# Fitting a Minibinder to a Helical Face of TraB

A helical surface that mixes hydrocarbon side chains with charged ones poses a chemical problem: a binder must displace water from it while compensating any polar groups it covers. Here that surface belonged to the conjugal transfer protein TraB from an unclassified Streptomyces, and the binder was a 68-residue minibinder. All structures and binding effects described below were predicted by a model, and none was measured experimentally.

Target sequence: MTELEPYVPAGLPERSGGRLSFLSLAGRITTLTGAALALKEGLWMLRRRMEKDADGLDRLAEQCGTAEVEPRFTALMTDAASALRAVAEASGELAGAADSMEADARAFGDAHEAEYRGVYEAVKASGVQQAKPGFYETR

Starting binder sequence: MSRRERRRRRRRRQRNRLIRRLRRLASSTPNPLLRELFEILIEFAELYGDSDEILDMIEATVKRFEGQ

A model of the two together, with the target as the first chain:
Amino acid sequence: MTELEPYVPAGLPERSGGRLSFLSLAGRITTLTGAALALKEGLWMLRRRMEKDADGLDRLAEQCGTAEVEPRFTALMTDAASALRAVAEASGELAGAADSMEADARAFGDAHEAEYRGVYEAVKASGVQQAKPGFYETR
Amino acid sequence: MSRRERRRRRRRRQRNRLIRRLRRLASSTPNPLLRELFEILIEFAELYGDSDEILDMIEATVKRFEGQ
């Protein structure tokens, strides 16, 4: 008669820490997902803000040109607008990277939950003492 | 030296290589969110080292960051 311990896939923490390790890892994944989302949203907002400010500088440069303000000031405004648009473009690229990180975190979170569900089912099945032969019968 | 033992040994070598690569990535990035991702993936390799699917997911992610 095998009084076998419940089967647990290799790499799982010991019983005393197993549930806490699953919960802490799930928590870290959730926190990472939220942080990546917040970063993505902040970078999109930065992009919008920089584009708005660049448009404002271009409008100001146009107004100063009409009022015959010294040309070096309008050139500085145009140069500043160009720099702000470069920041906006970089912010958009970084937002894309944050989006990819969020997707990765979600994919590993899903894998973690699926593996936890599989471990739960294996432990439940290892309780074969239920004595239902057809349940564990080689199918 | 059964086939099952050879497969298990091959997976352990892959897992160990992935953990080394993940540690390099974690130590070389200034981005704290990426560092946390890599540390989480090290935990995944430790916990799920017998799952070819999870090791393949980890390797795909590692290759993406090493290709930068």

The binder faced TraB with helices 2 and 3 and the loop between them. Each design was made from, and compared with, the best one so far, called the parent sequence.

## The connecting loop and helix 2

The replacement D50F put phenylalanine in place of a binder loop aspartate that had no steady contact with TraB. Benchmarked against the parent sequence, the variant ranked far lower for predicted binding and was discarded. The model could not place it reliably on the target, so contacts offered no explanation. Aspartate often stabilizes turns and the starts of helices, and it may have done so here.

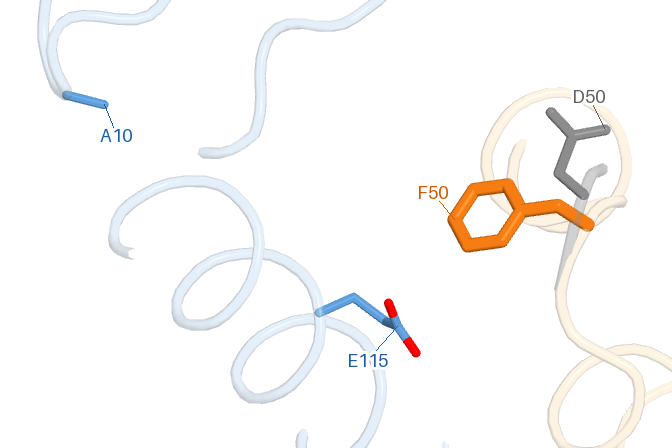
D50F is shown with the old side chain in gray, the new one in orange and target residues A10 and E115 in blue. The close-ups each come from a single predicted structure, whose polar contacts are dashed; only those that persist from model to model count as bonds in the text.

The next design combined L37F and L47M in helix 2, where L37 had rested on target L32 and L47 on target P13. Predicted binding went up, and this design became the parent sequence. F37 kept target L32 and also reached D104 and F108, while M47 lay against target S21, F22, L25 and H112. The larger ring probably bridged the target helices, and flexible methionine may have followed an uneven surface better than leucine. Neither replacement was tested alone, so neither could take the credit.

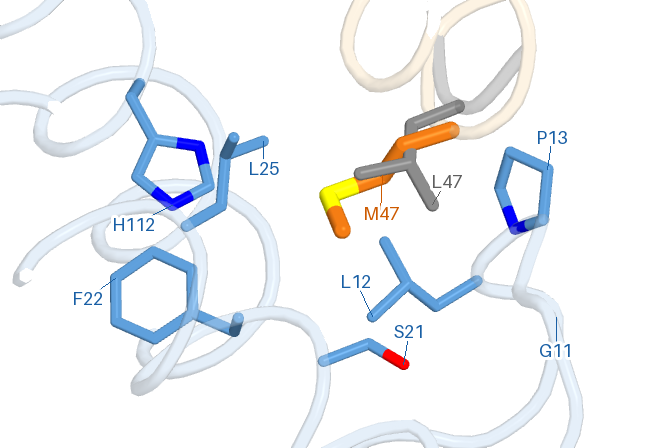
L47M is shown with target residues including P13, S21, F22, L25 and H112.

## Helix 3 and the surface around target F108

E53T exchanged a helix 3 glutamate, which made no lasting target contact, for a small neutral side chain. When it was tried, binding held steady in the model, and the parent sequence was retained. T53 did not engage TraB either, suggesting that the charge at this position mattered little.

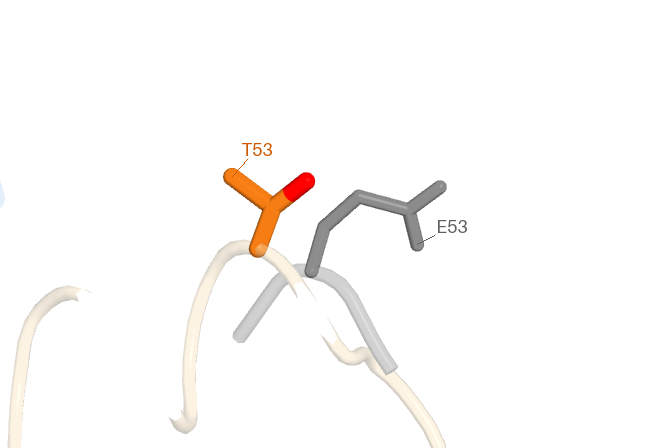
E53T is shown with no target residue near enough to draw.

F37E and I58Q together made two hydrophobic binder positions polar. F37 had touched target L32, D104 and F108, and I58 had also leaned on F108. The sequence containing both was predicted to bind far more loosely and was dropped. E37 kept those neighbors but brought a negative charge close to target D104. Q58 made no steady contact, and binder M57 lost target A107. Charge repulsion and poorer hydrophobic cover of F108 were both plausible causes.

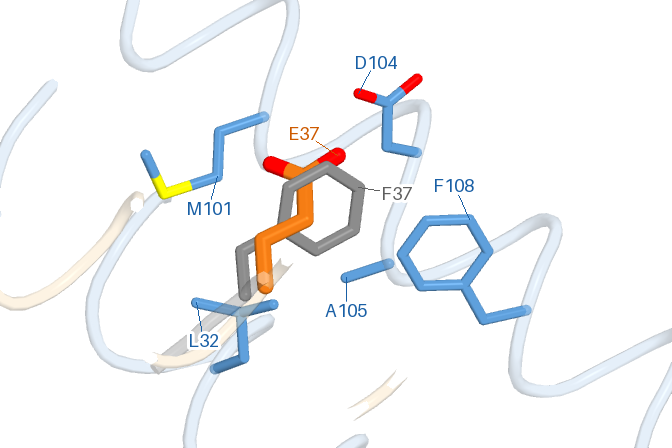
F37E is shown among target L32, M101, D104, A105 and F108.

## The glutamates near target L25 and R28

E36L and E43K replaced two acidic residues of helix 2. E36 had formed a salt bridge with target R28, and E43 had lain against target L25. Computed against the parent sequence, the outcome was strongly negative for binding, and neither replacement was kept. No dependable bound arrangement emerged. Removing one negative charge and reversing another may have made this face less hospitable to the target arginine.

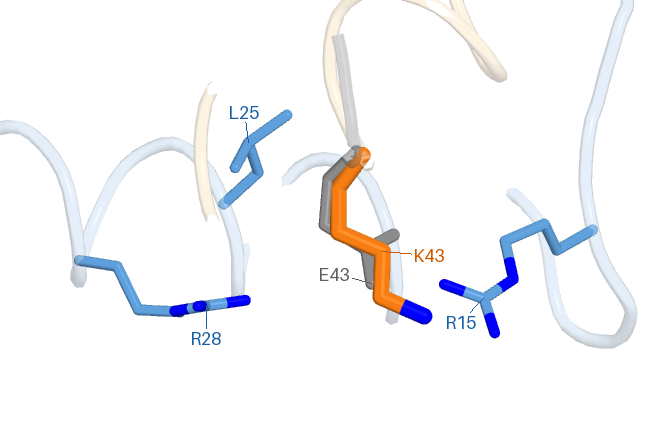
E43K is shown near target R15, L25 and R28, with the variant overlaid on the earlier design's pose.

## The rings facing target H112

Y48M was paired with F65Y. Binder Y48 had hydrogen-bonded to target H112 and rested against H112 and E115, whereas binder F65 only grazed target D104. This variant ranked below the parent sequence for predicted binding and was set aside. M48 touched target F22, H112 and E115 without the hydrogen bond, and Y65 merely brushed S100, M101 and D104. Binder L34 also lost target M101, and M47 lost L25. The missing hydrogen bond may have contributed, although the pairing left this unresolved.

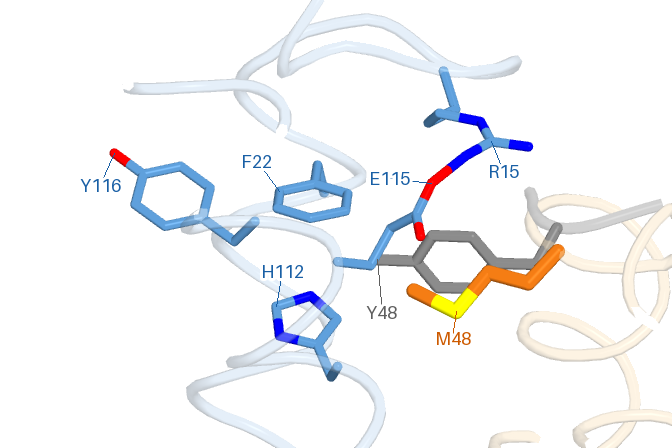
Y48M is shown with target R15, F22, H112, E115 and Y116.

F44S placed serine where a helix 2 phenylalanine had spanned target L25, I29, F108 and H112. Modelled binding went down sharply, so F44 stayed. Of those partners, serine retained only F108. Binder F37 also lost F108, and Y48 lost its hydrogen bond to H112. New contacts from binder S51 to target E115, including a hydrogen bond, and from I54 to F108 did not compensate. Serine was probably too small and polar to fill this largely hydrophobic space.

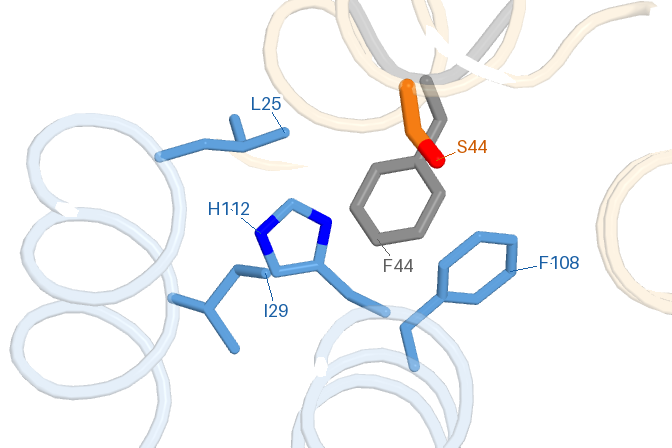
F44S is shown with target L25, I29, F108 and H112.

## An outer loop and the neighbors of target D104

P30T replaced a binder loop proline that had no regular partner on TraB. With threonine tried there, predicted binding held steady, and the replacement was not adopted. T30 likewise made no lasting contact, so the interface apparently did not depend on proline's rigidity.

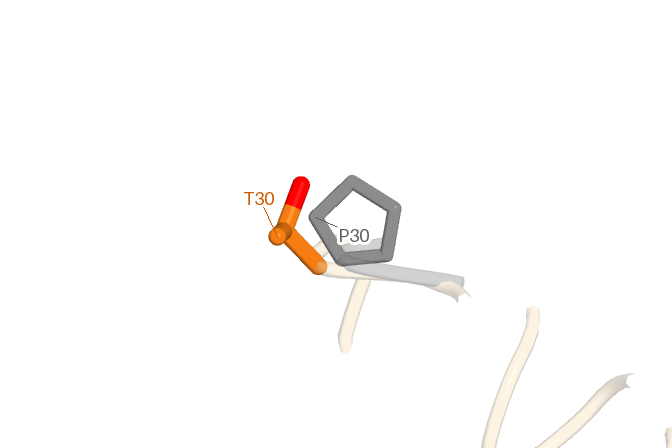
P30T is shown without target residues, as none lay close enough.

R64K altered the helix 3 arginine that formed a salt bridge with target D104. The sequence containing it was predicted to bind with about the same tightness, and the parent sequence stood. Lysine preserved the salt bridge, suggesting that either positive side chain could serve.

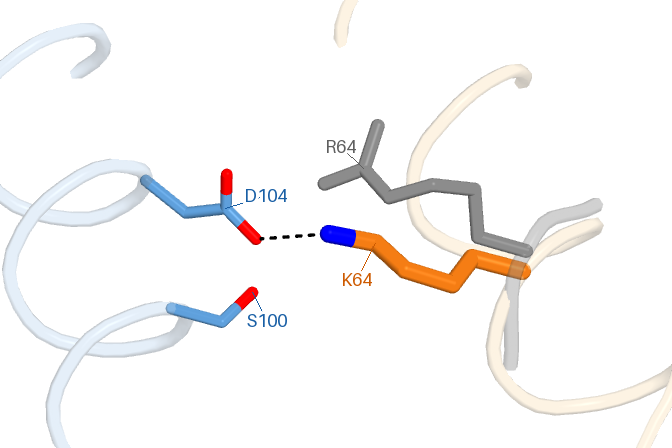
R64K is shown beside target S100 and D104.

F37Y added a hydroxyl to the binder ring touching target L32, D104 and F108, while Y48N shortened the residue touching H112 and E115. The computed outcome was strongly negative for binding relative to the parent sequence, and both were discarded. The model found no trustworthy placement. A hydroxyl at position 37 may have been costly to bury, or asparagine may have lacked the reach of Y48.

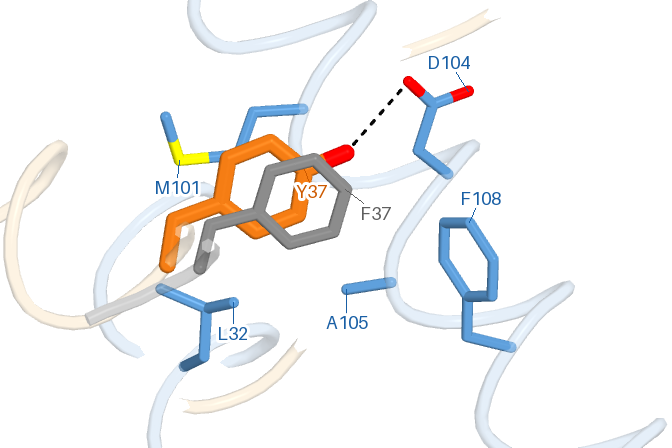
F37Y is shown with target L32, M101, D104, A105 and F108.

## The surface from target L25 to E115

I54F introduced an aromatic ring into helix 3, where isoleucine had touched target E115. Benchmarked against the parent sequence, the variant ranked higher for predicted binding and became the new parent. F54 settled on target F108 and A111. Elsewhere, binder L33 gained target A36, E36 gained L32 and F37 gained I29, although I40 lost L25. This replacement came alone, so the gain belonged to it. The ring probably reached a hydrophobic patch better suited to it than glutamate, while adjusting how helix 2 sat.

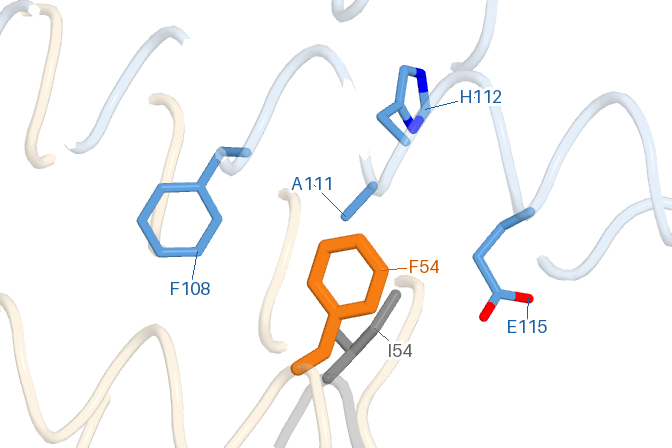
I54F is shown with target F108, A111, H112 and E115.

E39S and F44L came together in helix 2. E39 had only skimmed target R28, while F44 had covered L25, I29, F108 and H112. Predicted binding stayed put, and so did the parent sequence. S39 hydrogen-bonded to R28, and L44 kept the ring's partners except I29. Binder I40 regained L25 and Y48 bonded to the backbone of target H112, but the recent gains at binder L33, E36 and F37 disappeared. These shifts may have roughly cancelled.

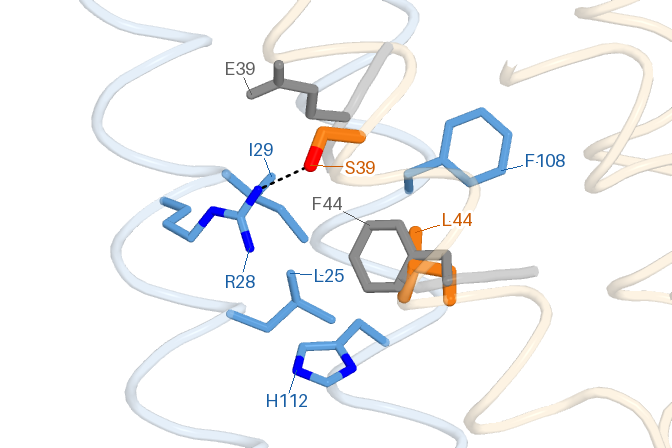
F44L and E39S are shown with target L25, R28, I29, F108 and H112.

F44L was then tried alone, replacing the same ring against target L25, I29, F108 and H112. Binding again held steady in the model, and F44 was retained. L44 made the same contacts as in the paired design, with the same shifts elsewhere plus a hydrogen bond from binder S51 to target E115. Taken with F44S, this suggested that position 44 needed hydrophobic bulk but not necessarily a ring. It also implied that E39S had added little.

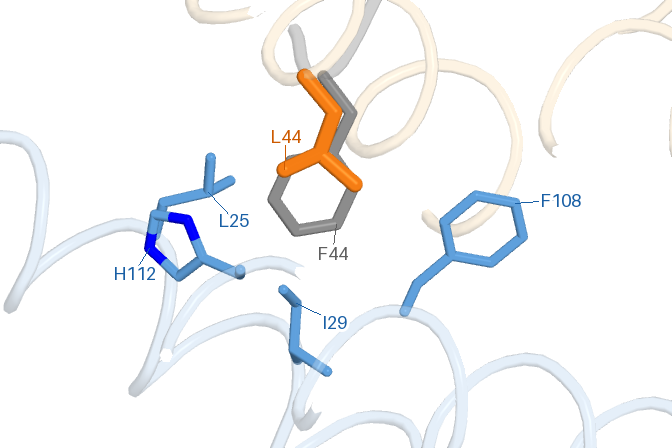
F44L is shown with target L25, I29, F108 and H112.

F54Y added a hydroxyl to the binder ring resting on target F108 and A111. The resulting sequence was predicted to bind about as tightly as its parent and was not carried forward. Y54 kept A111 but exchanged F108 for E115, to which it hydrogen-bonded. Binder I40 regained target L25, while F44 lost L25 and I29. Either ring seemed to suit this boundary between hydrophobic and charged surface, with the new bond perhaps offsetting lost packing.

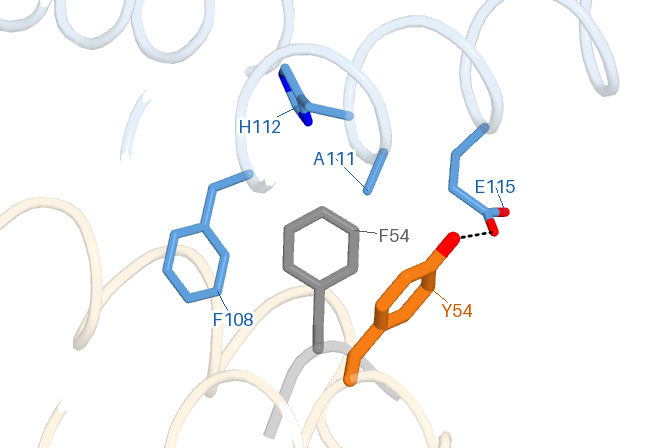
F54Y is shown with target F108, A111, H112 and E115.

## Helix 2 opposite target R28

I40M substituted a longer, unbranched side chain for the binder isoleucine touching target R28 and I29. Computed against the parent sequence, the outcome was strongly negative for binding, and I40 stayed. M40 reached target L25 and L32 as well as the old partners, and binder E43 gained a salt bridge with R28. However, binder L33 lost target L32 and A36, and F37 lost I29. The contacts did not readily explain so large a drop. Isoleucine's compact shape may have let its neighbors sit better, a reminder that touching more residues need not help.

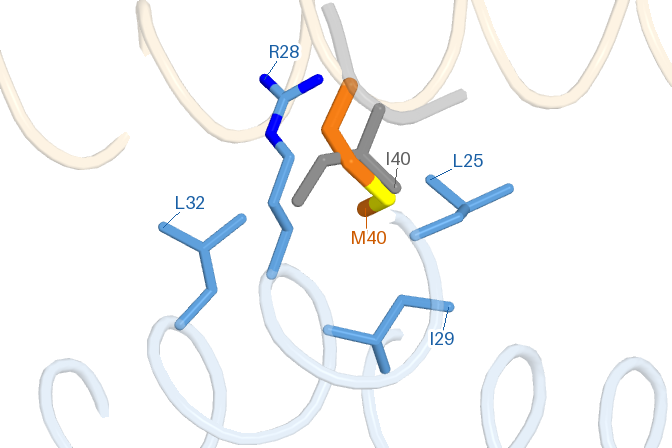
I40M is shown with target L25, R28, I29 and L32.

E36Y replaced the binder glutamate that formed a salt bridge with target R28 and touched L32. The variant ranked about equally with the parent sequence for predicted binding, so E36 remained. Y36 lay along R28 and hydrogen-bonded to it, while binder E43 took over the salt bridge. The charge at position 36 thus seemed dispensable when R28 had other partners, an option that E36L with E43K had probably removed.

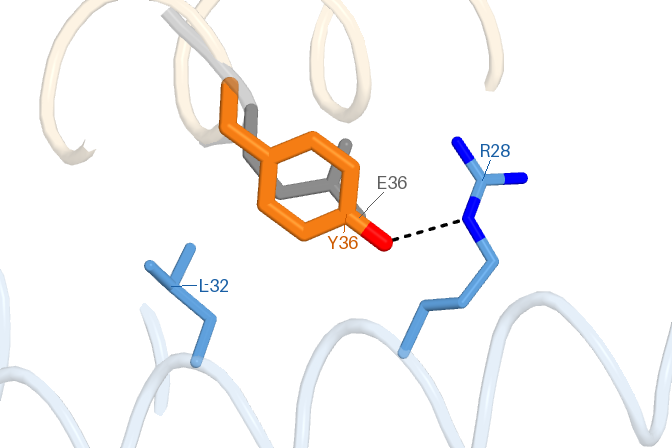
E36Y is shown beside target R28 and L32.

## The loop beside target H112 and E115

Y48H and G49P changed adjacent binder loop residues. Y48 had touched target H112 and E115 and hydrogen-bonded to H112, while G49 had no steady contact. Predicted binding went down steeply, and the pair was rejected. H48 still bonded to H112 and touched target F22 and E115, P49 grazed target R15, and binder T61 lost its packing against D104. Keeping the hydrogen bond was therefore not enough. Proline may have prevented a turn that glycine allowed, or the smaller ring may have fitted less well.

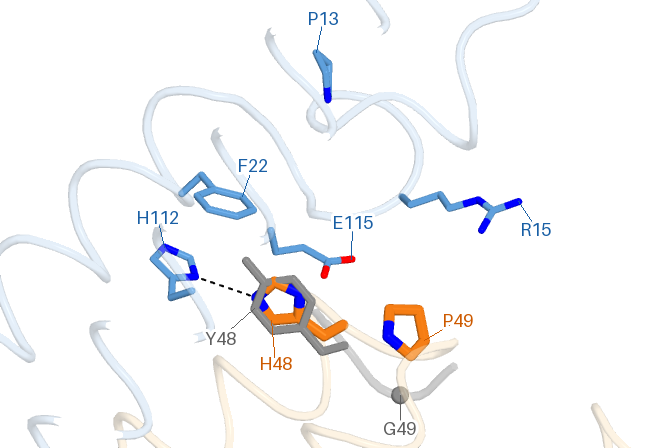
Y48H and G49P are shown with target P13, R15, F22, H112 and E115.

## The whole interface

The best design carried L37F, L47M and I54F. It ranked far above the start for predicted binding, and its interface was modelled with confidence.

Final binder sequence: MSRRERRRRRRRRQRNRLIRRLRRLASSTPNPLLREFFEILIEFAEMYGDSDEFLDMIEATVKRFEGQ

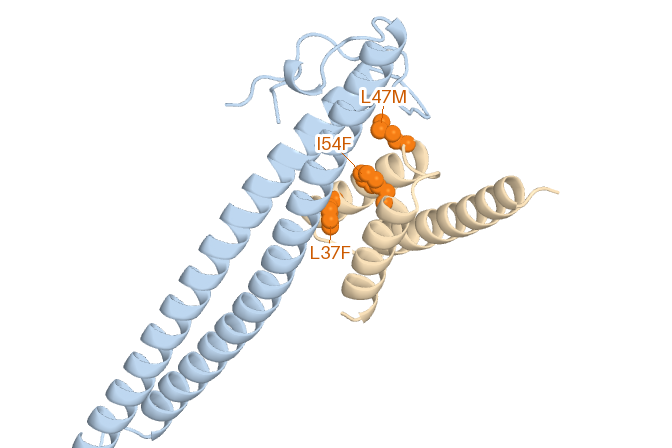
The final complex is shown with TraB in pale blue, the binder in pale orange and the side chains changed by L37F, L47M and I54F as orange spheres.

The predictions favored a hydrophobic center around target F108, supplied by binder F37, L41, F44, F54, M57 and I58. Position 54 did best with an aromatic ring, position 44 accepted phenylalanine or leucine, and position 40 preferred isoleucine to methionine. F37 and M47 were favored as a pair, with M47 covering target S21, F22 and L25. Binder L33, L34 and F65 extended the packing over target M101.

Around that center, the favored designs offered target R28 an acidic partner and target D104 a positive side chain at position 64. They also kept Y48 against target H112, although it was never replaced alone. The predictions argued against a small polar residue at position 44 and phenylalanine in place of loop D50. With less certainty, because the replacements came in pairs, they also discouraged polar groups at 37 and 58, proline at 49, and losing both negative charges at 36 and 43.